The target is DUF3168 domain-containing protein.

Target sequence: MTTPILPDVEALTLKALRARLKDVRVVADLPADWDAASPLVVAHRVGGAAIDPRFADRALMDVQTWHTNRRSASRLAREVRATLVDACRTAVSDAEGSLSHFQEVTGPWSPGPGDHATLSRFIATYQLTARAAR

Starting nanobody binder, numbered sequentially along the chain: EVQLLESGGGEVQPGGSLRLSCAASGFTVSTNSMSWYRQAPGKQREWVSVIFKTGFAIYAESVKGRFTISRDNAKNTLYLQMSSLRAEDTAVYYCAKLLFTPRRLKADYWGQGTLVTVKP

The predicted pose of the binder on its target:
Amino acid sequence: MTTPILPDVEALTLKALRARLKDVRVVADLPADWDAASPLVVAHRVGGAAIDPRFADRALMDVQTWHTNRRSASRLAREVRATLVDACRTAVSDAEGSLSHFQEVTGPWSPGPGDHATLSRFIATYQLTARAAR
Amino acid sequence: EVQLLESGGGEVQPGGSLRLSCAASGFTVSTNSMSWYRQAPGKQREWVSVIFKTGFAIYAESVKGRFTISRDNAKNTLYLQMSSLRAEDTAVYYCAKLLFTPRRLKADYWGQGTLVTVKP
């Protein structure tokens, strides 16, 4: 018996966001060529552990939204949250499996002024569960 | 060696104008994202404006419509045109070269600053 390869939760997260968000660049890392002409969502896995390594993985996802003003960054962050809730409810999938459960760890918040203060952004942390394909 | 040298600060009356310059050496301004920051006495340094390497520019809400960031690629120089100056614009103004990392955008080189004083 061979244990199935669990899906890449980061990849499924990016897929779900790209399918819903119009005119938004969705990436795993802040690109060197981003210029704020379009808003940016950066989503990457920062931790998590398999619930059961034979069937289900739960990723801790860091999600940042970048925009030219605070109000628009906040709205995009809330739209991202709604998109990920829906993606788990509708089981967004690939060949290796599907999203299945959403849990908010830290809702969208904006870091204060400091060394990052050149742009408006919001940060959130979500746990997203994915299950292996059958 | 990267160096940034600000100039053009001085004293000005409310409603007046100044143009700040930032002469860059050791890198090419037009192929980098560049920013202006300011620090008033007793306050944290705050962002004022950025011009990205694509030429797109954005501004802090407090200066939008009054300040214009620009660059002259032939002179390898960044500018900040300030107009309708107010007392709250009094600060040391810093030019910065920006660096993109996978997780954040930050300033990796700074100038020594130039003082702008808006007198009552």

All structures and binding outcomes here are computed predictions, not measurements.

## Design 1: L105→I

Binder L105, in CDR3, rests against target W66. Does the L105→I variant bind more tightly than the starting design?

Prediction: No, binding is expected to be weaker, and the starting design stays. The variant cannot be placed reliably on the target, so there are no contacts to explain the loss.

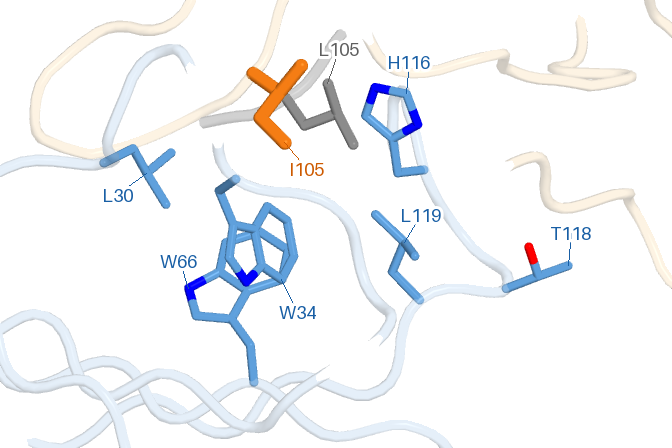
L105→I, with the old side chain in gray, the new one in orange, and target residues including L30, W34 and W66 in blue. Dashes in these pictures mark polar contacts in a single prediction; the text counts only contacts that most of the models share.

## Design 2: T101→I

Binder T101, in CDR3, only grazes target L30. Is T101→I worth making?

Prediction: Probably not; binding is predicted to fall, so T101 stays. No dependable binding geometry emerges. Threonine may support the loop's shape, though its faint target contact leaves the cause open.

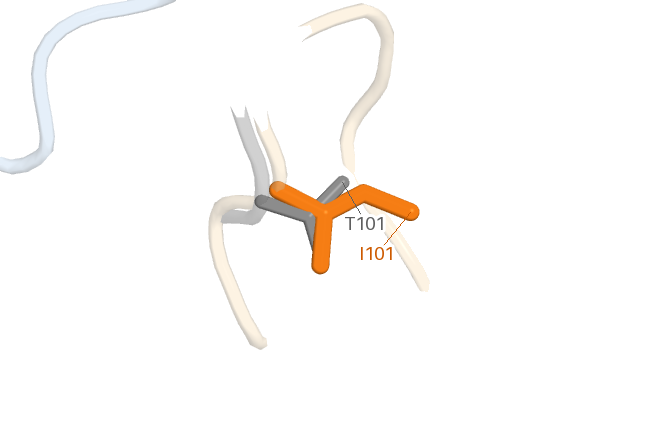
T101→I, with no target residue near enough to show.

## Design 3: F56→R

Binder F56, in CDR2, lies against the target loop residues D35, A36 and A37. Does the F56→R variant hold onto the target as well as before?

Prediction: Yes, and it is predicted to hold far better, becoming the best design so far. R56 contacts D35 and A37. Elsewhere, binder V50 gains contact with target T118, while binder W47 loses target A117. A flexible, positive side chain plausibly suits the area around acidic D35 better than an aromatic ring does.

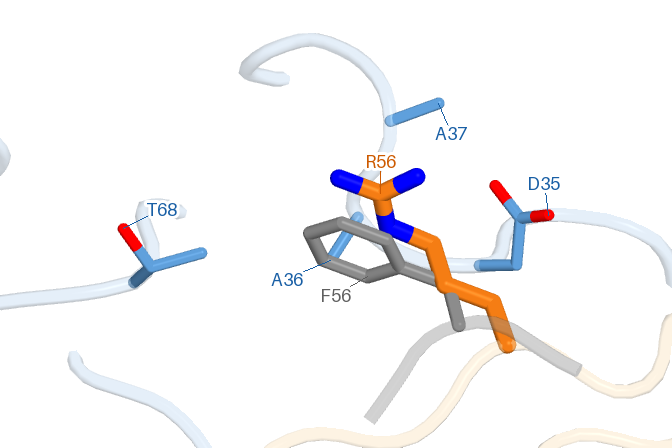
F56→R beside target D35, A36, A37 and T68.

## Design 4: K53→I

Binder K53, in CDR2, makes only light contact with target A32 and D33. Can K53→I be regarded as beneficial?

Prediction: No, it is computed to be strongly detrimental, and K53 is retained. I53 merely brushes A32. Binder F100 and L105 gain contacts with target P31 and H116, respectively, but binder V50 loses target T118, and binder R103 loses its salt bridge to target D29 and hydrogen bond to H44. Lysine near acidic D33 may help align the wider interface.

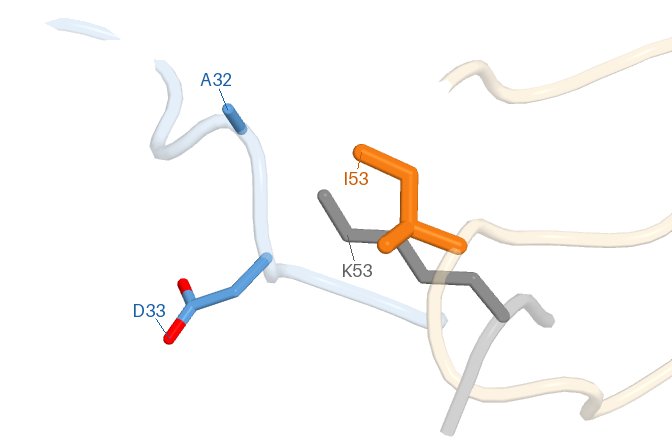
K53→I beside target A32 and D33.

## Design 5: R103→N

Binder R103, in CDR3, forms a salt bridge with target D29 and hydrogen bonds to the A28 backbone and to H44, against which it also rests. What happens to binding with R103→N?

Prediction: Modelled binding gets weaker, so R103 stays. N103 still lies against H44, but the polar links disappear, probably because asparagine is short and uncharged. A close approach between like charges, binder R104 and target R121, also goes away, apparently without making up the loss.

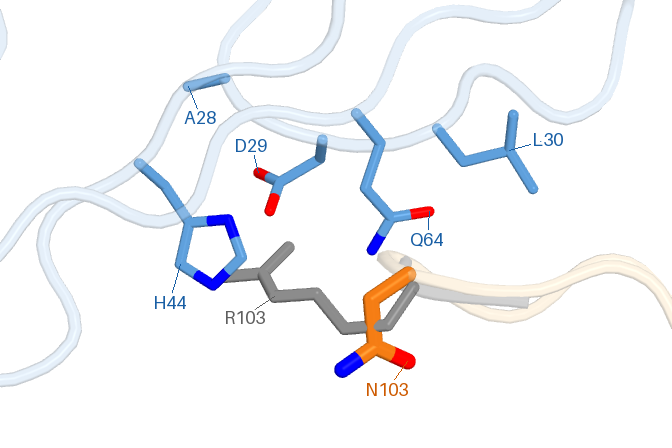
R103→N among target A28, D29, L30, H44 and Q64.

## Design 6: L105→I

In the best design so far, which carries R56, binder L105 still sits against target W66. Which binds more tightly, that design or its L105→I variant?

Prediction: The variant is expected to, and it becomes the best design so far. I105 keeps W66 and adds target L30 and W34, suggesting that its branched shape fits this hydrophobic cluster. The same mutation hurt in Design 1, where binder position 56 was phenylalanine, so the benefit appears to depend on R56.

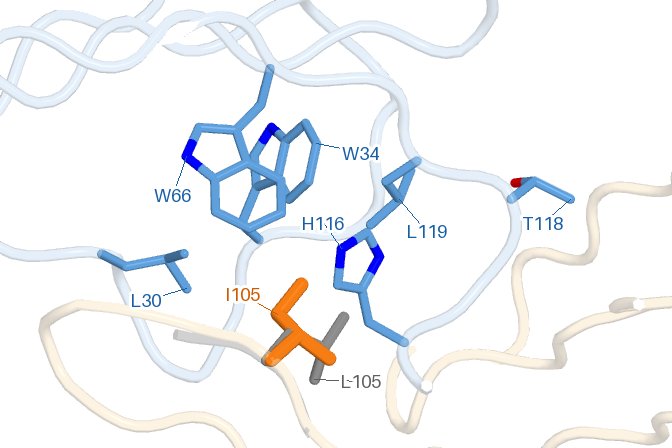
L105→I with nearby target residues including L30, W34 and W66.

## Design 7: F52→S

Binder F52, in CDR2, nestles against target D35, A36 and L119. Does the F52→S variant bind more tightly than the best design so far?

Prediction: No, predicted binding is far weaker, and F52 stays. The complex has no reliable modelled arrangement. Serine is probably too small to span the two target loops that the ring touches.

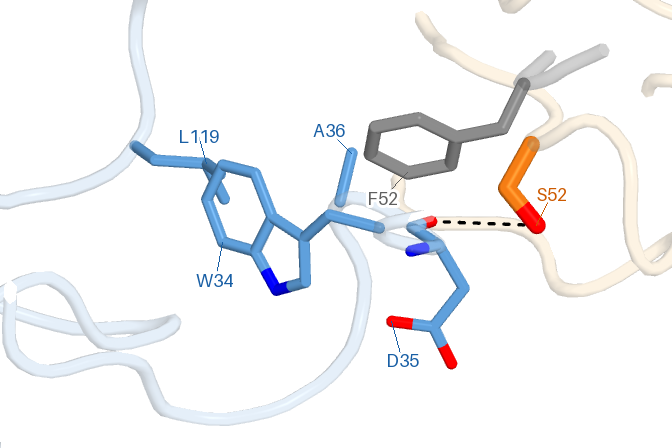
F52→S facing target W34, D35, A36 and L119.

## Design 8: K106→T

Binder K106, in CDR3, has only a glancing contact with target D115. Is K106→T worthwhile?

Prediction: Not for binding; essentially no change is expected, and the mutation is not carried forward. T106 has no persistent target contact, which suggests that lysine's proximity to D115 contributes little.

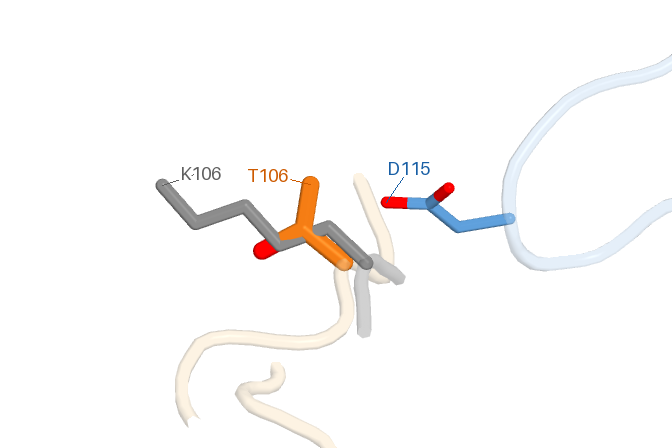
K106→T near target D115.

## Design 9: F52→H

The ring of binder F52 touches target D35, A36 and L119. With a different ring in its place, does the F52→H variant hold on as well as before?

Prediction: No, it is predicted to hold on much less well, so F52 is kept. Its placement on the target is uncertain. Aromatic character alone seems insufficient, as histidine is smaller and more polar than phenylalanine.

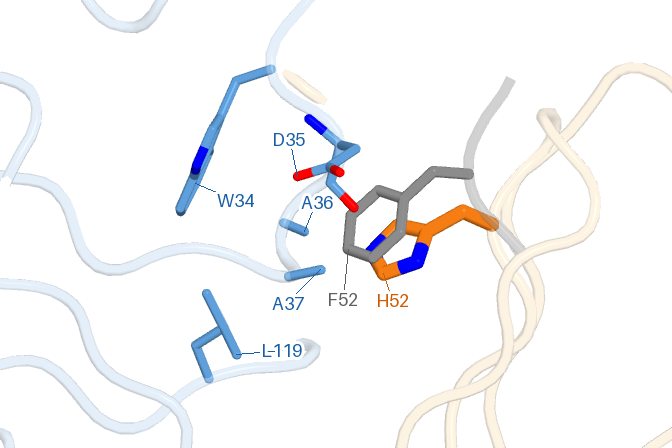
F52→H facing target W34, D35, A36, A37 and L119.

## Design 10: F52→N

F52→N puts an amide where the binder's ring meets target D35, A36 and L119. Does this benefit engagement of the target?

Prediction: No, the computed effect is highly detrimental, and F52 remains. No trustworthy bound structure is obtained. A small polar amide presumably cannot replace a broad nonpolar surface against A36 and L119.

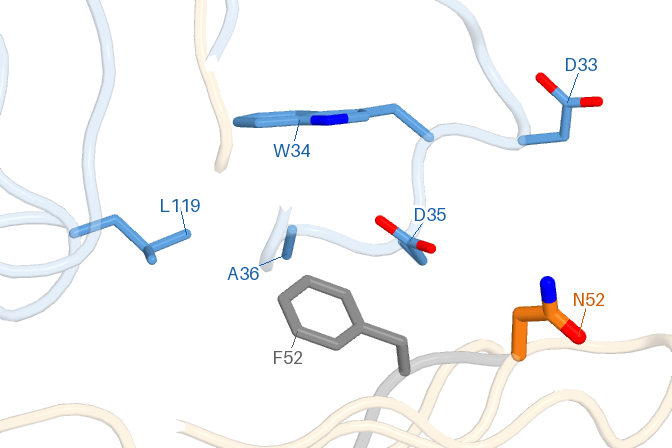
F52→N near target D33, W34, D35, A36 and L119.

## Design 11: T54→K

Binder T54, in CDR2, touches target D35 and hydrogen bonds to it. What does T54→K do to binding?

Prediction: Very little; modelled binding is roughly unchanged, and T54 stays. K54 gives up D35 and lies against target D33. Binder K53 also settles against D33, and binder F100 gains target W34. These contacts may offset the lost hydrogen bond.

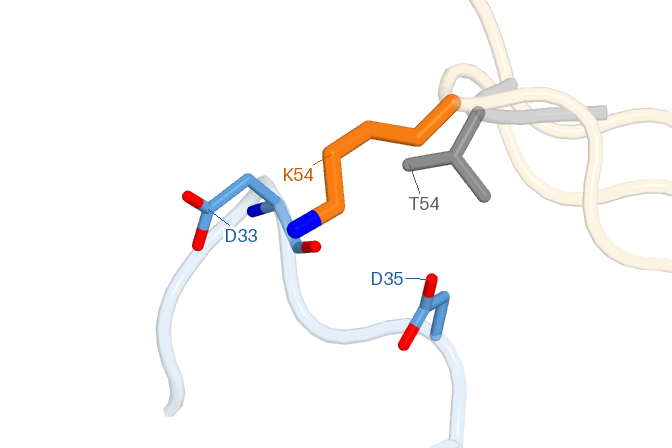
T54→K beside target D33 and D35.

## Design 12: F52→R

F52→R brings a positive charge to the binder position that contacts target D35, A36 and L119. Which binds more tightly, this variant or the best design so far?

Prediction: The best design so far does, by a wide predicted margin, and it is retained. The variant finds no convincing fit. Together with serine, histidine and asparagine, arginine suggests that this site needs hydrophobic bulk, despite the acidic D35 nearby.

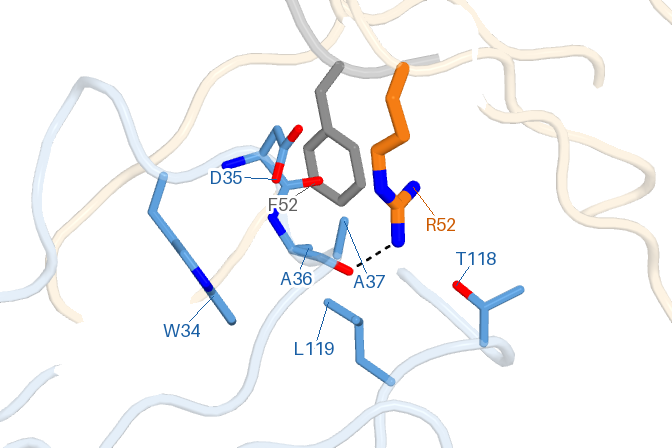
F52→R with target residues including W34, D35, A36 and L119.

## Design 13: F100→I

Binder F100, in CDR3, leans on target L30 and A32. Does F100→I give tighter binding than the best design so far?

Prediction: No, weaker binding is expected, so F100 stays. I100 touches the same residues, but a backbone hydrogen bond between binder R103 and target Q64 is lost. The larger ring may help hold CDR3 in position.

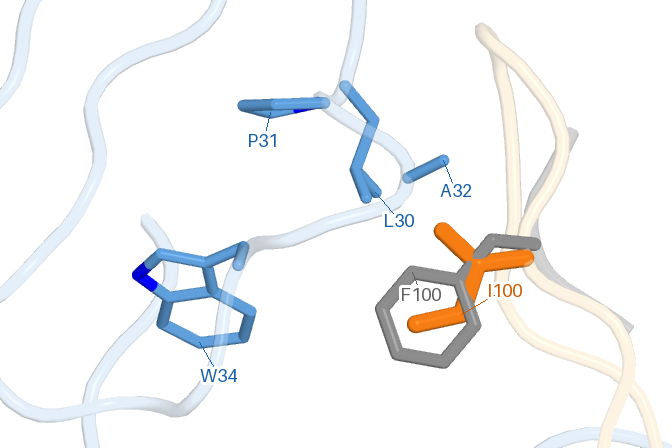
F100→I beside target L30, P31, A32 and W34.

## Design 14: R56→V

Binder R56 now hydrogen bonds to the backbone of target D35 and lies along D35 and A37. Is R56→V worth adopting?

Prediction: Probably not; a drop in binding is predicted, and R56 is kept. V56 touches only D35 and makes no hydrogen bond, although binder F100 gains target W34. Like phenylalanine, valine lacks arginine's charge and side-chain hydrogen bond donors, which may explain why both fare worse.

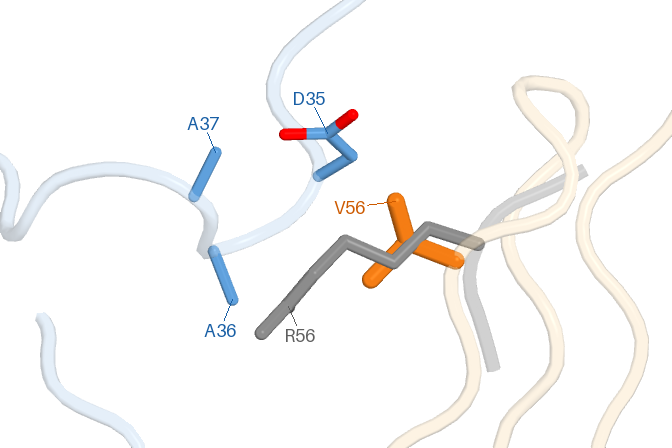
R56→V beside target D35, A36 and A37.

## Design 15: R103→K

Binder R103 makes polar links to target A28, D29, H44 and Q64. Does the R103→K variant, with the same charge, hold the target just as well?

Prediction: No, its modelled hold is weaker, and R103 remains. K103 only skims target L30, H44, Q64, W66 and R121. Since asparagine also falls short, the site probably depends on arginine's reach and its ability to donate several hydrogen bonds in a flat arrangement.

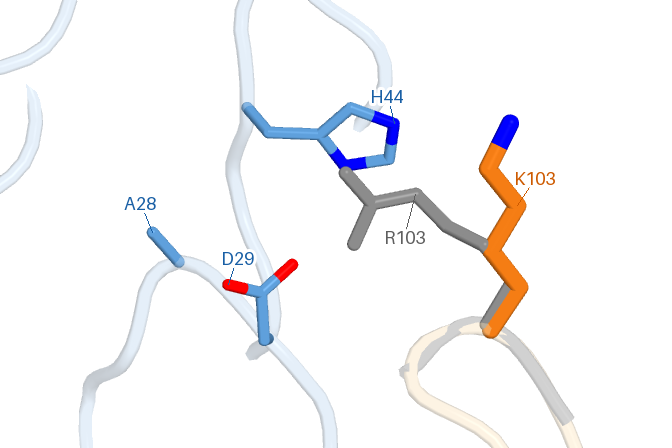
R103→K near target A28, D29 and H44.

## Design 16: K106→N

Binder K106 sits just within reach of target D115. Can K106→N be considered helpful for binding?

Prediction: No, it is predicted to be inconsequential, and K106 stays. Like threonine, asparagine makes no lasting target contact, again suggesting that the positive charge here is dispensable.

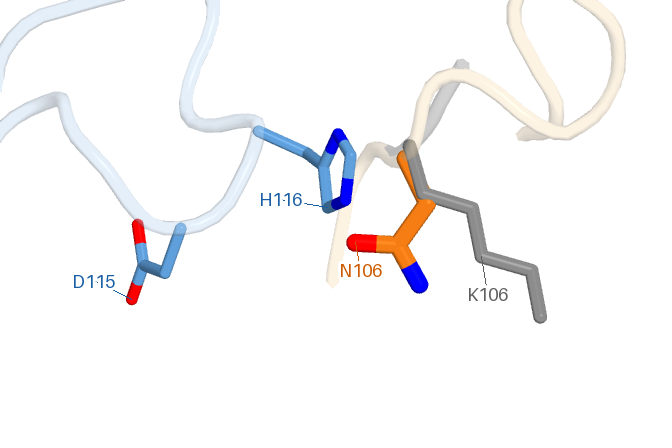
K106→N near target D115 and H116.

## Design 17: R104→D

Binder R104, in CDR3, lightly brushes target L30 and W66. What happens to binding if R104→D reverses its charge?

Prediction: Computed binding improves, making this the best design so far. D104 forms a salt bridge with target R121. Binder W47 also gains target L119, and binder I58 gains target T68. The likely reason is that attraction to R121 replaces a potential repulsion.

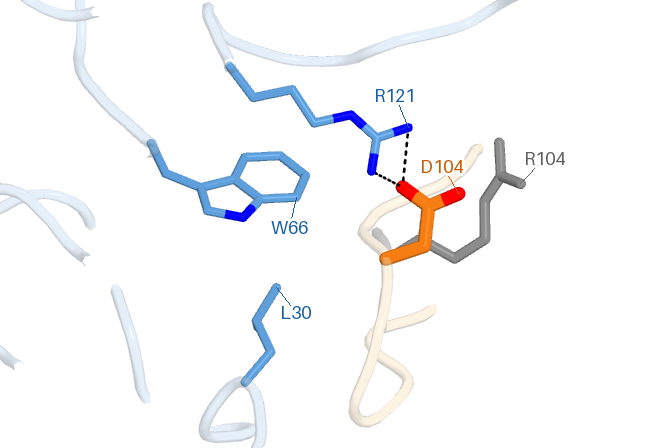
R104→D with target L30, W66 and R121.

## Design 18: K106→G

With D104 in place, binder K106 has a faint contact with target H116. Which binds more tightly, the K106→G variant or the best design so far?

Prediction: The best design so far is expected to, so K106 stays. G106 grazes H116 too, leaving the loss unexplained by contacts. Threonine and asparagine are tolerated, albeit alongside R104, so glycine may make the loop too flexible.

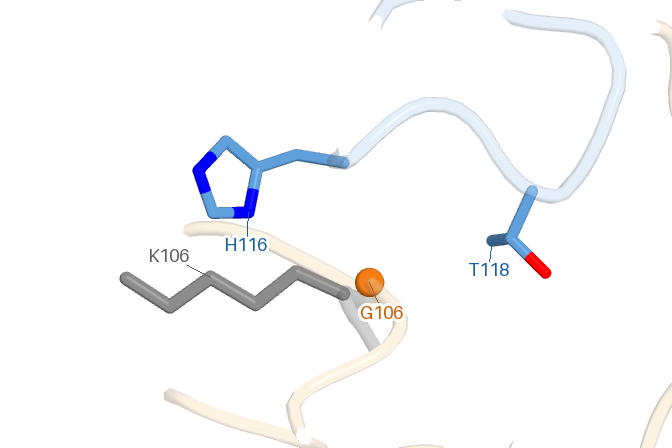
K106→G near target H116 and T118.

## What the predictions favor

The best design overall is Design 17, carrying F56→R + R104→D + L105→I. It is predicted to bind far better than the starting design, and its interface is modelled with confidence.

Final sequence: EVQLLESGGGEVQPGGSLRLSCAASGFTVSTNSMSWYRQAPGKQREWVSVIFKTGRAIYAESVKGRFTISRDNAKNTLYLQMSSLRAEDTAVYYCAKLLFTPRDIKADYWGQGTLVTVKP

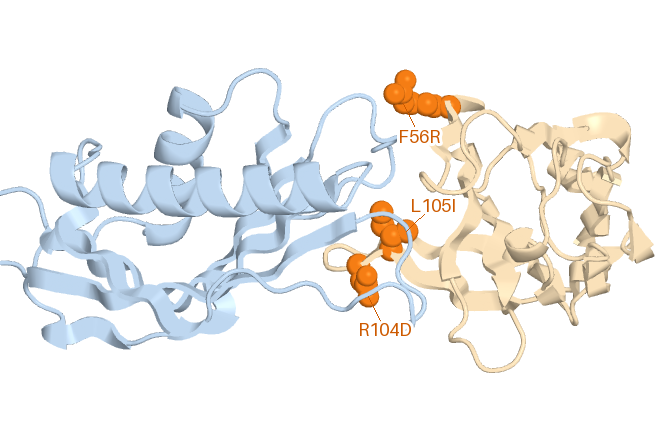
The final complex, with the target in pale blue, the binder in pale orange, and the side chains changed from the start as orange spheres.

In the binder's CDR2, the predictions favor phenylalanine at 52, spanning target W34, D35, A36 and L119, and arginine at 56, hydrogen bonding to the D35 backbone. Lysine is strongly preferred to isoleucine at 53, while 54 accepts threonine or lysine.

In CDR3, they favor arginine at 103 for the polar network around target A28, D29 and H44, and aspartate at 104 opposite target R121. Nonpolar contact comes from binder F100 against target L30 and A32 and, provided R56 is present, binder I105 against target L30, W34 and W66. The binder's framework residues Y37, W47 and W110 add contacts across target H116, T118 and L119, though no mutation tests them.

The predictions argue most strongly against polar or charged replacements at binder position 52 and isoleucine at 53. They also disfavor hydrophobic residues at 56, isoleucine at 100 or 101, shorter side chains at 103, arginine at 104, and glycine at the otherwise tolerant 106.